Substitutions in a minibinder against adenosylcobinamide kinase

The target was adenosylcobinamide kinase from Actinomycetota.

Target sequence: MRVLVTGGVRSGKSRHAEGLLVDAEHVTYIAPGRPADGSDPDWDARVALHRGRRPAHWRTVETTDVAGAVREADGTVLVDCLGTWLVAVLDDGLWDATSRAAHDAVDARVTELCDALAAQQESIVVTNEVGLGVVPSHRSGMLFRDLLGMVNQRVAVVCDEVHLVIAGRVLRI

Starting binder sequence: SRELVDAHLAGFETFASLTTYGVEQLKDPDPRLLADYQRAFARAAAAYEALKNGRGTVDELFRQMEKLAAAFRKVRQ

Structure prediction before any mutation:
């Protein structure tokens, strides 16, 4: 079963996603972003801290190639989260591209990710909701908001269930 | 509270974005179930607007979202 878990910051969405995995024997936790490789001590320390917050028997993969990691994983996959994945995709030269070029590149990347997820039997994907707030005054904030909305729509279609977490309340859609 | 209201308003906007797109992807949906979804959407949108304008409650919006979720799950089957 494939589940997309969405909600706002501090909604309880990560706790909900972890709760779906209490009985899973094999979990591959995929954190989008570059691995700790010793080249940046501050980054390496952050990665180590985040690894220490998860169950010890979970396998952790830090990578920018999330679709590849999903394809290679055994058992249940947890991707946390699509927001950090999109940042990693945009960091590959897309922040300064035209909005059309960034959209087309992200569309291709989310198609690859959706194909990888559709091939997996058991996956949980966590994302951030794109809500109303102060309208971004920066192009990059508007670009990110628009692209994350599209990514969430695309991933939701390949999932069997979507769990929307609102202030600790869960809506299954 | 203001925080609780904002969370439910943002929740409806996310729900609307995902289910509207999801319905657009369906091949030949049952017209009766699609009509049920559209009516449930209209009721939830009304509850969203009422809450946004200070005349509704978070519990009423959440209740309408539950009904909309049930209608969506039926039409996507």

Nothing was measured in a laboratory: all structures and effects on binding were computed predictions.

1. The first variant applied G22L/Q25D/R76M to the starting design, the initial reference. Binder Gly22 and Gln25, in helix 1, had grazed target Val157, while Arg76, in helix 3, had hydrogen-bonded to the target backbone at Cys159 and Asp160. Predicted binding worsened greatly. Leu22 settled against Val157, but Asp25 and Met76 made no lasting contact, and binder Ser17 and Arg73 also lost interactions. Removing the arginine may have contributed, although its effect was not isolated.

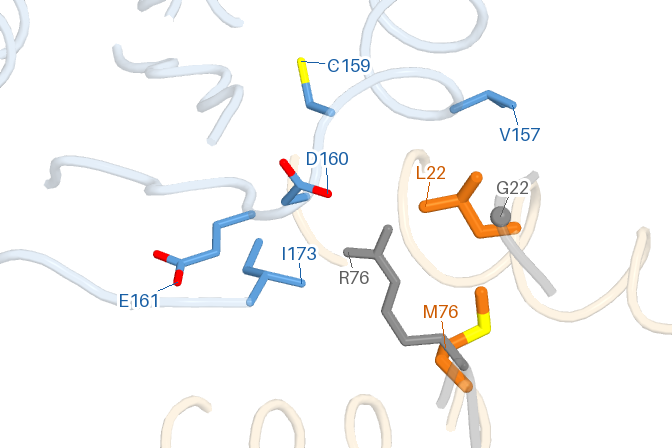
R76M and G22L near target Val157, Cys159 and Asp160, with old side chains in gray, new ones in orange and target residues in blue. Throughout, dashed lines are the polar contacts of just the one model drawn; the description keeps to bonds found in a majority of the models.

2. Y21S replaced a helix 1 tyrosine that had lain against target Gln153, Arg154 and Val157. The substitution was expected to lower affinity sharply and was discarded. Ser21 only brushed Gln153, and contacts also disappeared at binder Glu13, Phe15 and Ser17. Serine was probably too small to cover the target helix as the aromatic ring had.

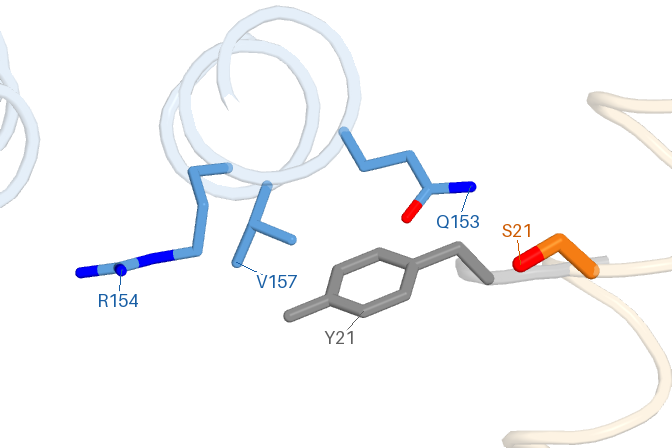
Y21S beside target Gln153, Arg154 and Val157.

3. H8Y/F15M altered helix 1, where His8 had touched target Ile166 and hydrogen-bonded to Arg169, and Phe15 had rested on target Leu164, Leu171 and Ile173. Carrying this pair, the binder was predicted to attach more firmly, and it became the reference. Tyr8 kept the histidine's interactions, while Met15 touched only Ile173. The larger ring at position 8 may have fitted the target strands better, but the contacts alone did not explain the gain.

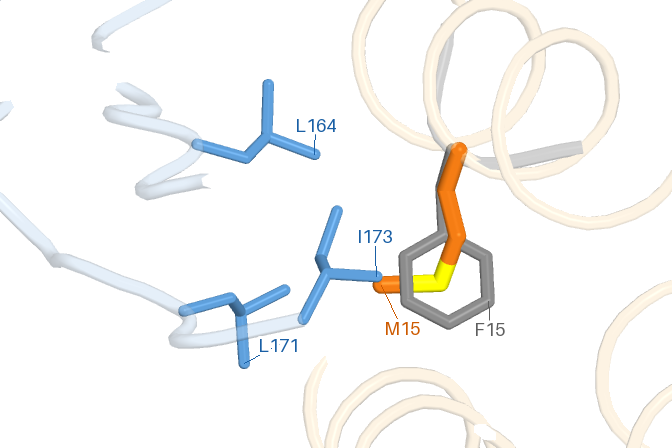
F15M beside target Leu164, Leu171 and Ile173.

4. S17N/R73K/R76I changed three polar binder residues. Ser17 had hydrogen-bonded to target Gln153, Arg73 had engaged target Arg172 and Ile173, and Arg76 had bonded to the target backbone at Cys159 and Asp160. The combination was computed to be unfavorable for binding and was dropped. Asn17 still bonded to Gln153 but lacked the backbone hydrogen bond, Lys73 retained the bond to the Arg172 backbone, and Ile76 disengaged. The losses at positions 17 and 76 were both plausible causes.

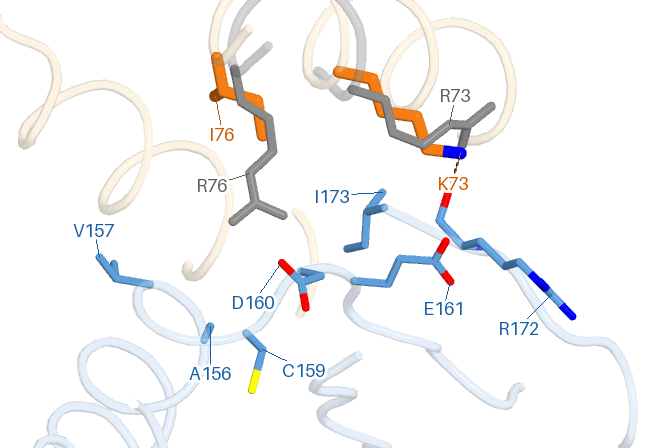
R73K and R76I with target Cys159, Asp160, Arg172 and Ile173.

5. S17L/Y21L placed leucines on successive turns of helix 1, where Ser17 had bonded to target Gln153 and Tyr21 had covered Gln153, Arg154 and Val157. The pair greatly weakened modelled binding, so the reference stood. Leu17 found no stable partner, Leu21 reached only Gln153, and binder Leu18 parted from target Asn152 and Gln153. New contacts by binder Tyr8 and Arg76 apparently could not offset this retreat from the target helix.

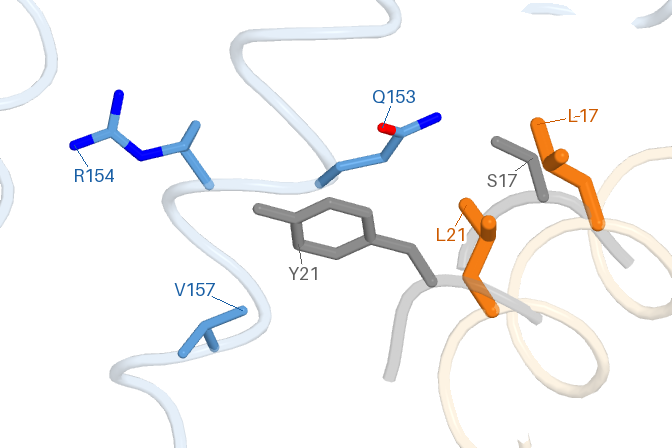
Y21L and S17L facing target Gln153, Arg154 and Val157.

6. The binder was next altered by Y8F/A10G/S17T. Its Tyr8 had touched target Ile166 and bonded to Arg169, Ala10 had grazed target Glu129, and Ser17 had bonded to target Gln153. The predicted grip was greatly loosened, and the variant was set aside. Phe8 and Thr17 kept their partners but lost the hydrogen bonds, Gly10 still grazed Glu129, and binder Met65 left Ile166. The missing bonds or glycine's tendency to destabilize helices could have been responsible.

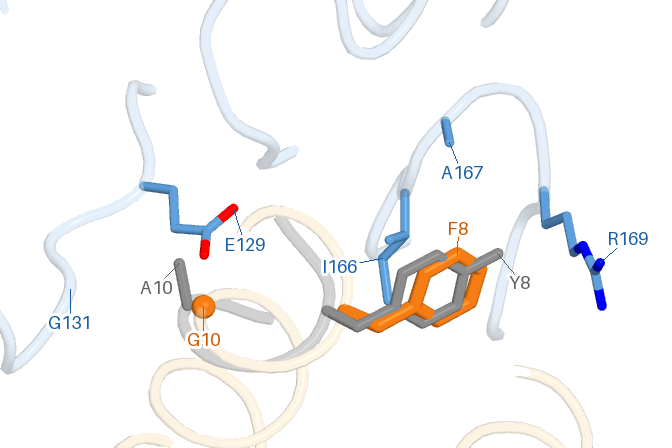
Y8F and A10G near target Glu129, Ile166 and Arg169.

7. E66Q removed the charge from a helix 3 residue that had leaned on target Leu171. Predicted binding held about level, and the reference was retained. Gln66 made the same contact, suggesting that the leucine was met by the aliphatic stem common to glutamate and glutamine, with little need for the charge.

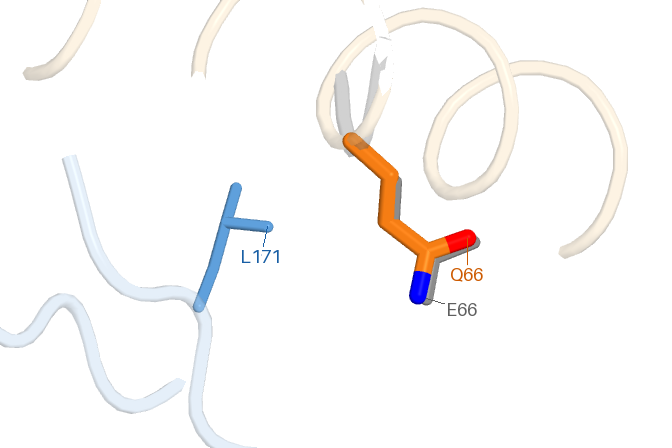
E66Q beside target Leu171.

8. Y21R exchanged the binder ring that had covered target Gln153, Arg154 and Val157 for a flexible, positive side chain. It was expected to lower affinity substantially and was not kept. Arg21 touched and hydrogen-bonded to Gln153 but missed the other partners, while binder Ser17 lost its bonds to Gln153 and binder Leu18 left target Asn152. Length seemed a poor replacement for a flat aromatic surface, and the charge may have been unwelcome near Arg154.

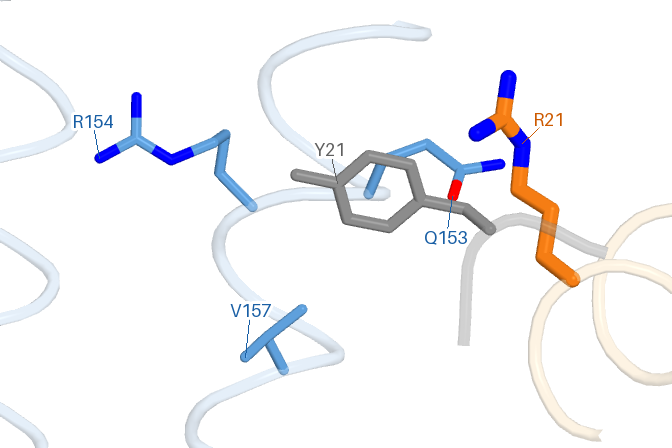
Y21R with target Gln153, Arg154 and Val157.

9. A10Y/M15K/E66Y involved helices 1 and 3. Binder Ala10 had brushed target Glu129, Met15 had touched target Ile173, and Glu66 had touched target Leu171. With these substitutions, the binder was predicted to attach far less firmly, and the reference stayed. Tyr10 and binder Glu13 reached target Gly131, while Lys15 and Tyr66 both met Leu171. A lysine charge against hydrophobic strand residues was a likely cost, though either bulky tyrosine could have added to it.

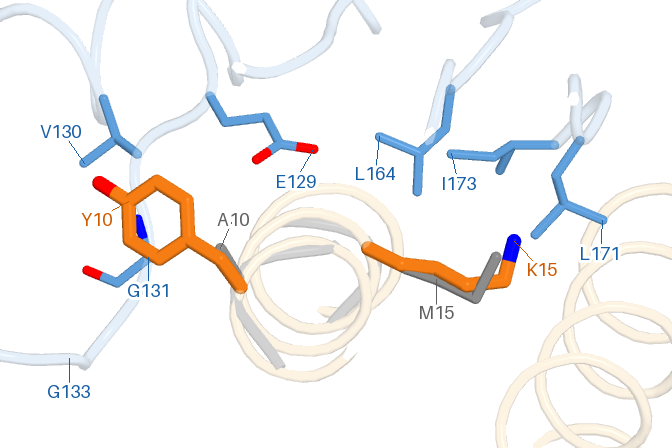
M15K and A10Y near target Glu129, Gly131, Leu171 and Ile173.

10. F72L/R76Y changed the end of helix 3, where Phe72 had rested on target Ile173 and Arg76 had bonded to the target backbone at Cys159 and Asp160. The pair was unfavorable for predicted binding and was discarded. Leu72 still touched Ile173, but Tyr76 had no persistent contact, and binder Arg73 no longer lay against target Arg172. An uncharged residue at position 76 had again accompanied a loss, although the smaller side chain at 72 may have shared the blame.

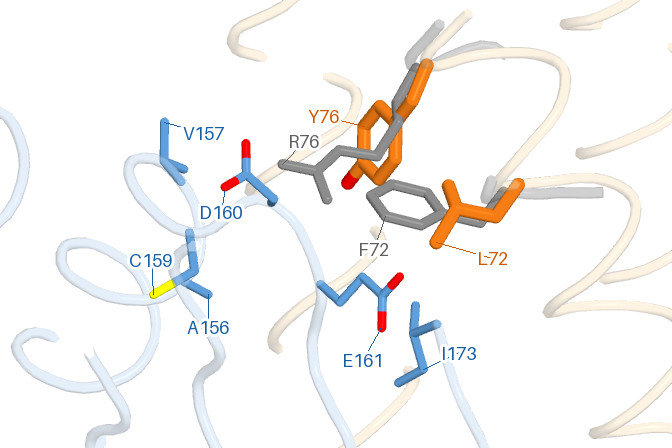
R76Y and F72L with target Cys159, Asp160 and Ile173.

11. Y8F/E13S/M65L replaced binder Tyr8, which had engaged target Ile166 and Arg169, Glu13, which had touched target Leu132, and Met65, which had spanned target Ile166 and Leu171. The set left modelled binding essentially unchanged and was not adopted. Phe8 lay against both partners without a hydrogen bond, Ser13 kept Leu132, and Leu65 kept only Leu171. The tyrosine hydroxyl thus appeared dispensable, making A10G or S17T the likelier source of the loss in variant 6.

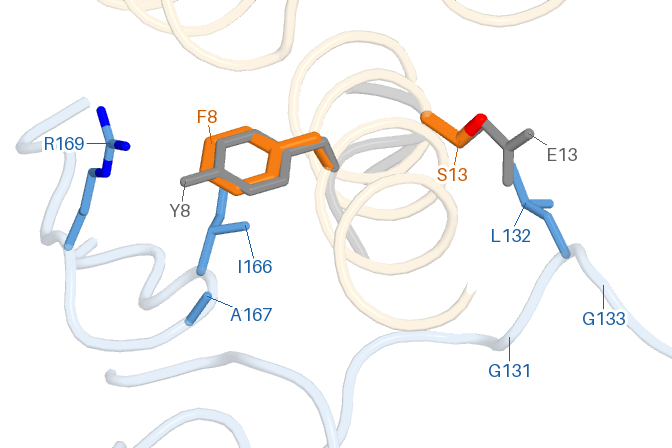
Y8F and E13S near target Leu132, Ile166 and Arg169.

12. The binder was altered by L18R at a helix 1 position that had nestled against target Asn152 and Gln153. Its computed grip was severely loosened, and leucine was retained. Arg18 instead formed a salt bridge with target Glu129 and touched Ile173. Meanwhile, binder Met15 lost Ile173 and binder Ser17 lost its bonds to Gln153. The new ion pair apparently could not repay the disruption of the surrounding fit.

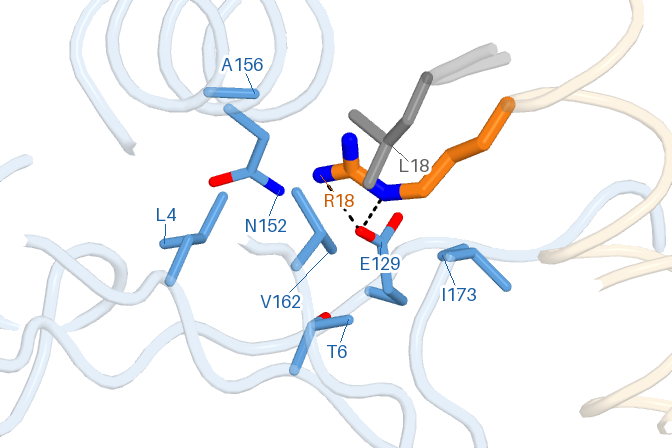
L18R among target Glu129, Asn152 and Ile173.

13. R76K kept the positive charge of the binder arginine that had bonded to the target backbone at Cys159 and Asp160. Predicted binding held roughly steady, leaving the reference in place. Lys76 only skimmed target Asp160 and Ile173, and binder Leu18 gained contact with Ile173. Since the hydrogen bonds vanished at little cost, whereas every variant uncharged at this position had fared worse, a positive charge near Asp160 may have mattered more than the bonds.

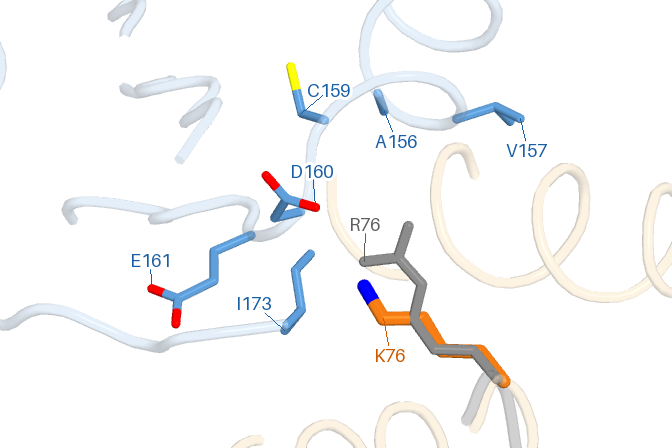
R76K near target Cys159, Asp160 and Ile173.

14. E13Q/M15F/A45E included a return to the original residue at position 15. Binder Glu13 had touched target Leu132, Met15 had touched target Ile173, and Ala45, in helix 2, had lacked a regular partner. The combination was expected to leave affinity about intact and was not carried forward. Gln13 met target Gly131, Phe15 again covered target Leu164, Leu171 and Ile173, and Glu45 remained unengaged. Either hydrophobic residue seemed acceptable at position 15, hinting that H8Y had supplied the gain in variant 3, though it was never tested alone.

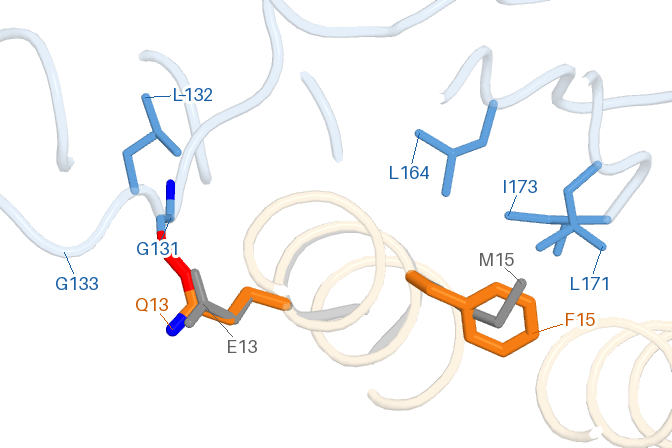
M15F and E13Q with target Gly131, Leu132, Leu164, Leu171 and Ile173.

15. A10S/A70E replaced binder Ala10, which had grazed target Glu129, and Ala70, a helix 3 residue with no lasting target contact. Carrying both, the binder was predicted to attach with about equal firmness, so the reference stood. Ser10 hydrogen-bonded to Glu129, while Glu70 found no partner. The new bond may have done little more than replace bonds to water.

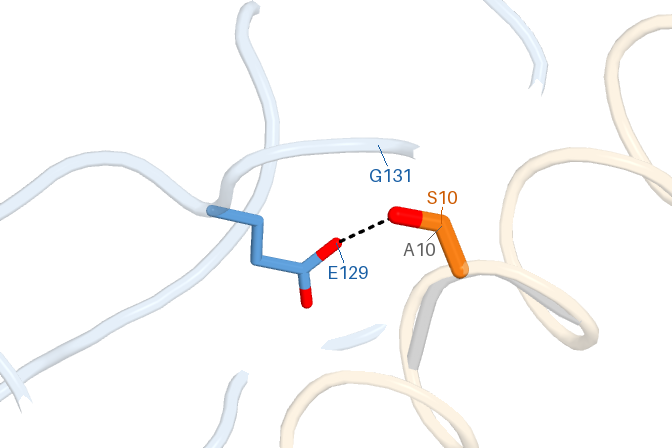
A10S beside target Glu129 and Gly131.

16. A10S/E13Q/T19V lay entirely in helix 1. Ala10 had brushed target Glu129, Glu13 had rested on target Leu132, and Thr19 had just reached target Ile173. The set was favorable for predicted binding and became the reference. Ser10 bonded to Glu129, Gln13 skimmed the target loop from Gly131 to Gly133, and Val19 still grazed Ile173. Binder Arg76 gained a bond to the backbone of target Val157, while binder Thr14 left target Leu164. Because A10S and E13Q had each appeared in neutral variants, the more hydrophobic valine or the combination may have been responsible.

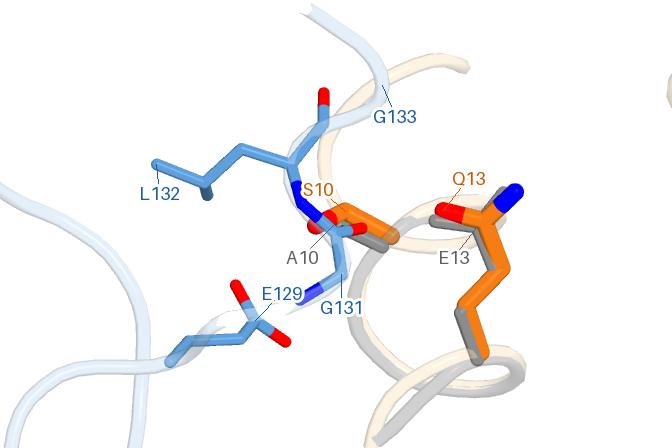
E13Q and A10S along target Glu129, Gly131, Leu132 and Gly133.

17. A7K/L18H replaced binder Ala7, which had lightly touched target Ile166, and Leu18, which had sat against target Asn152 and Gln153. The pair greatly weakened computed binding and was dropped. Lys7 only brushed target Arg10, Ile166 and Ala167, and His18 kept Asn152 alone. Binder Thr14 regained target Leu164, but binder Ser17, Tyr21 and Ala69 all lost interactions. Together with L18R, this suggested that position 18 tolerated polar side chains poorly, although a cost from Lys7 could not be excluded.

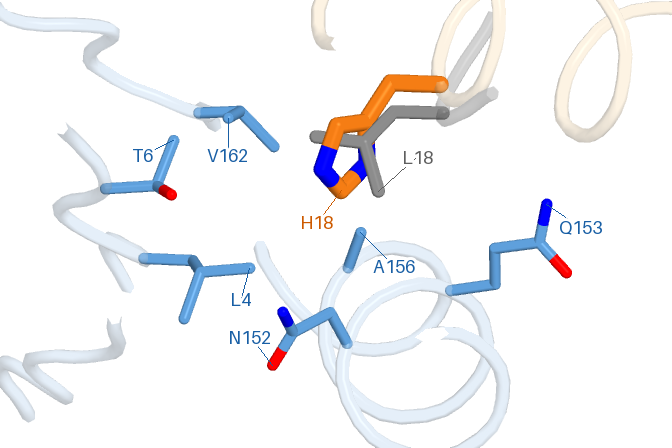
L18H among target Asn152, Gln153, Ala156 and Val162.

18. The binder was altered by A45K in helix 2, where alanine had made no sustained contact with the target. Its predicted grip was tightened, and the variant became the reference. Lys45 likewise had no regular target partner, and binder Thr14 lost a hydrogen bond to target Glu129. The contacts did not explain the improvement, which may have reflected an indirect effect on the binder's charge or fold.

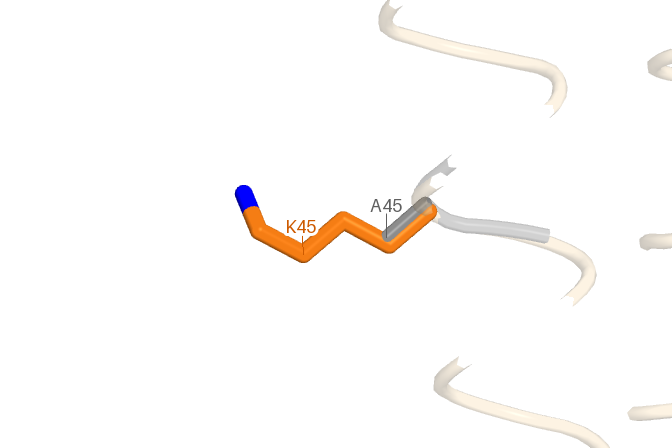
A45K, with no target residue near enough to be drawn.

The best design was variant 18, which carried H8Y/A10S/E13Q/F15M/T19V/A45K. It was predicted to bind far better than the starting design, and its interface was modelled with confidence.

Final binder sequence: SRELVDAYLSGFQTMASLVTYGVEQLKDPDPRLLADYQRAFARAKAAYEALKNGRGTVDELFRQMEKLAAAFRKVRQ

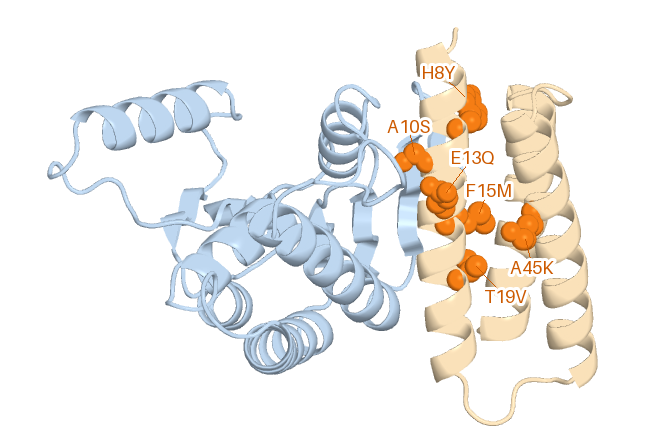
The final complex, with the target in pale blue, the binder in pale orange and side chains that differ from the start as orange spheres.

For this target, the predictions favored a binder whose helix 1 fitted closely against the target helix bearing Asn152, Gln153, Arg154 and Val157. The clearest preferences, each supported by single substitutions, were the binder's aromatic Tyr21 and aliphatic Leu18. A small, hydrogen-bonding Ser17 also appeared preferable, though it was only changed alongside other residues.

Against target strand residues Ile166, Leu171 and Ile173, the favored binder presented tyrosine or phenylalanine at position 8 and methionine or phenylalanine at 15, together with hydrophobic Phe62, Met65, Ala69 and Phe72. Binder Asp59, never varied, formed a salt bridge with target Arg169, and binder Arg73 bonded to the backbone of target Arg172. The predictions also favored arginine or lysine at 76, lysine at 45, and Ser10, Gln13 and Val19 as a group.

The changes to avoid, by the same predictions, were losing the ring at 21, placing a charged or polar residue at 18 and, less certainly, enlarging 17, adding a charge at 15 or removing the charge at 76.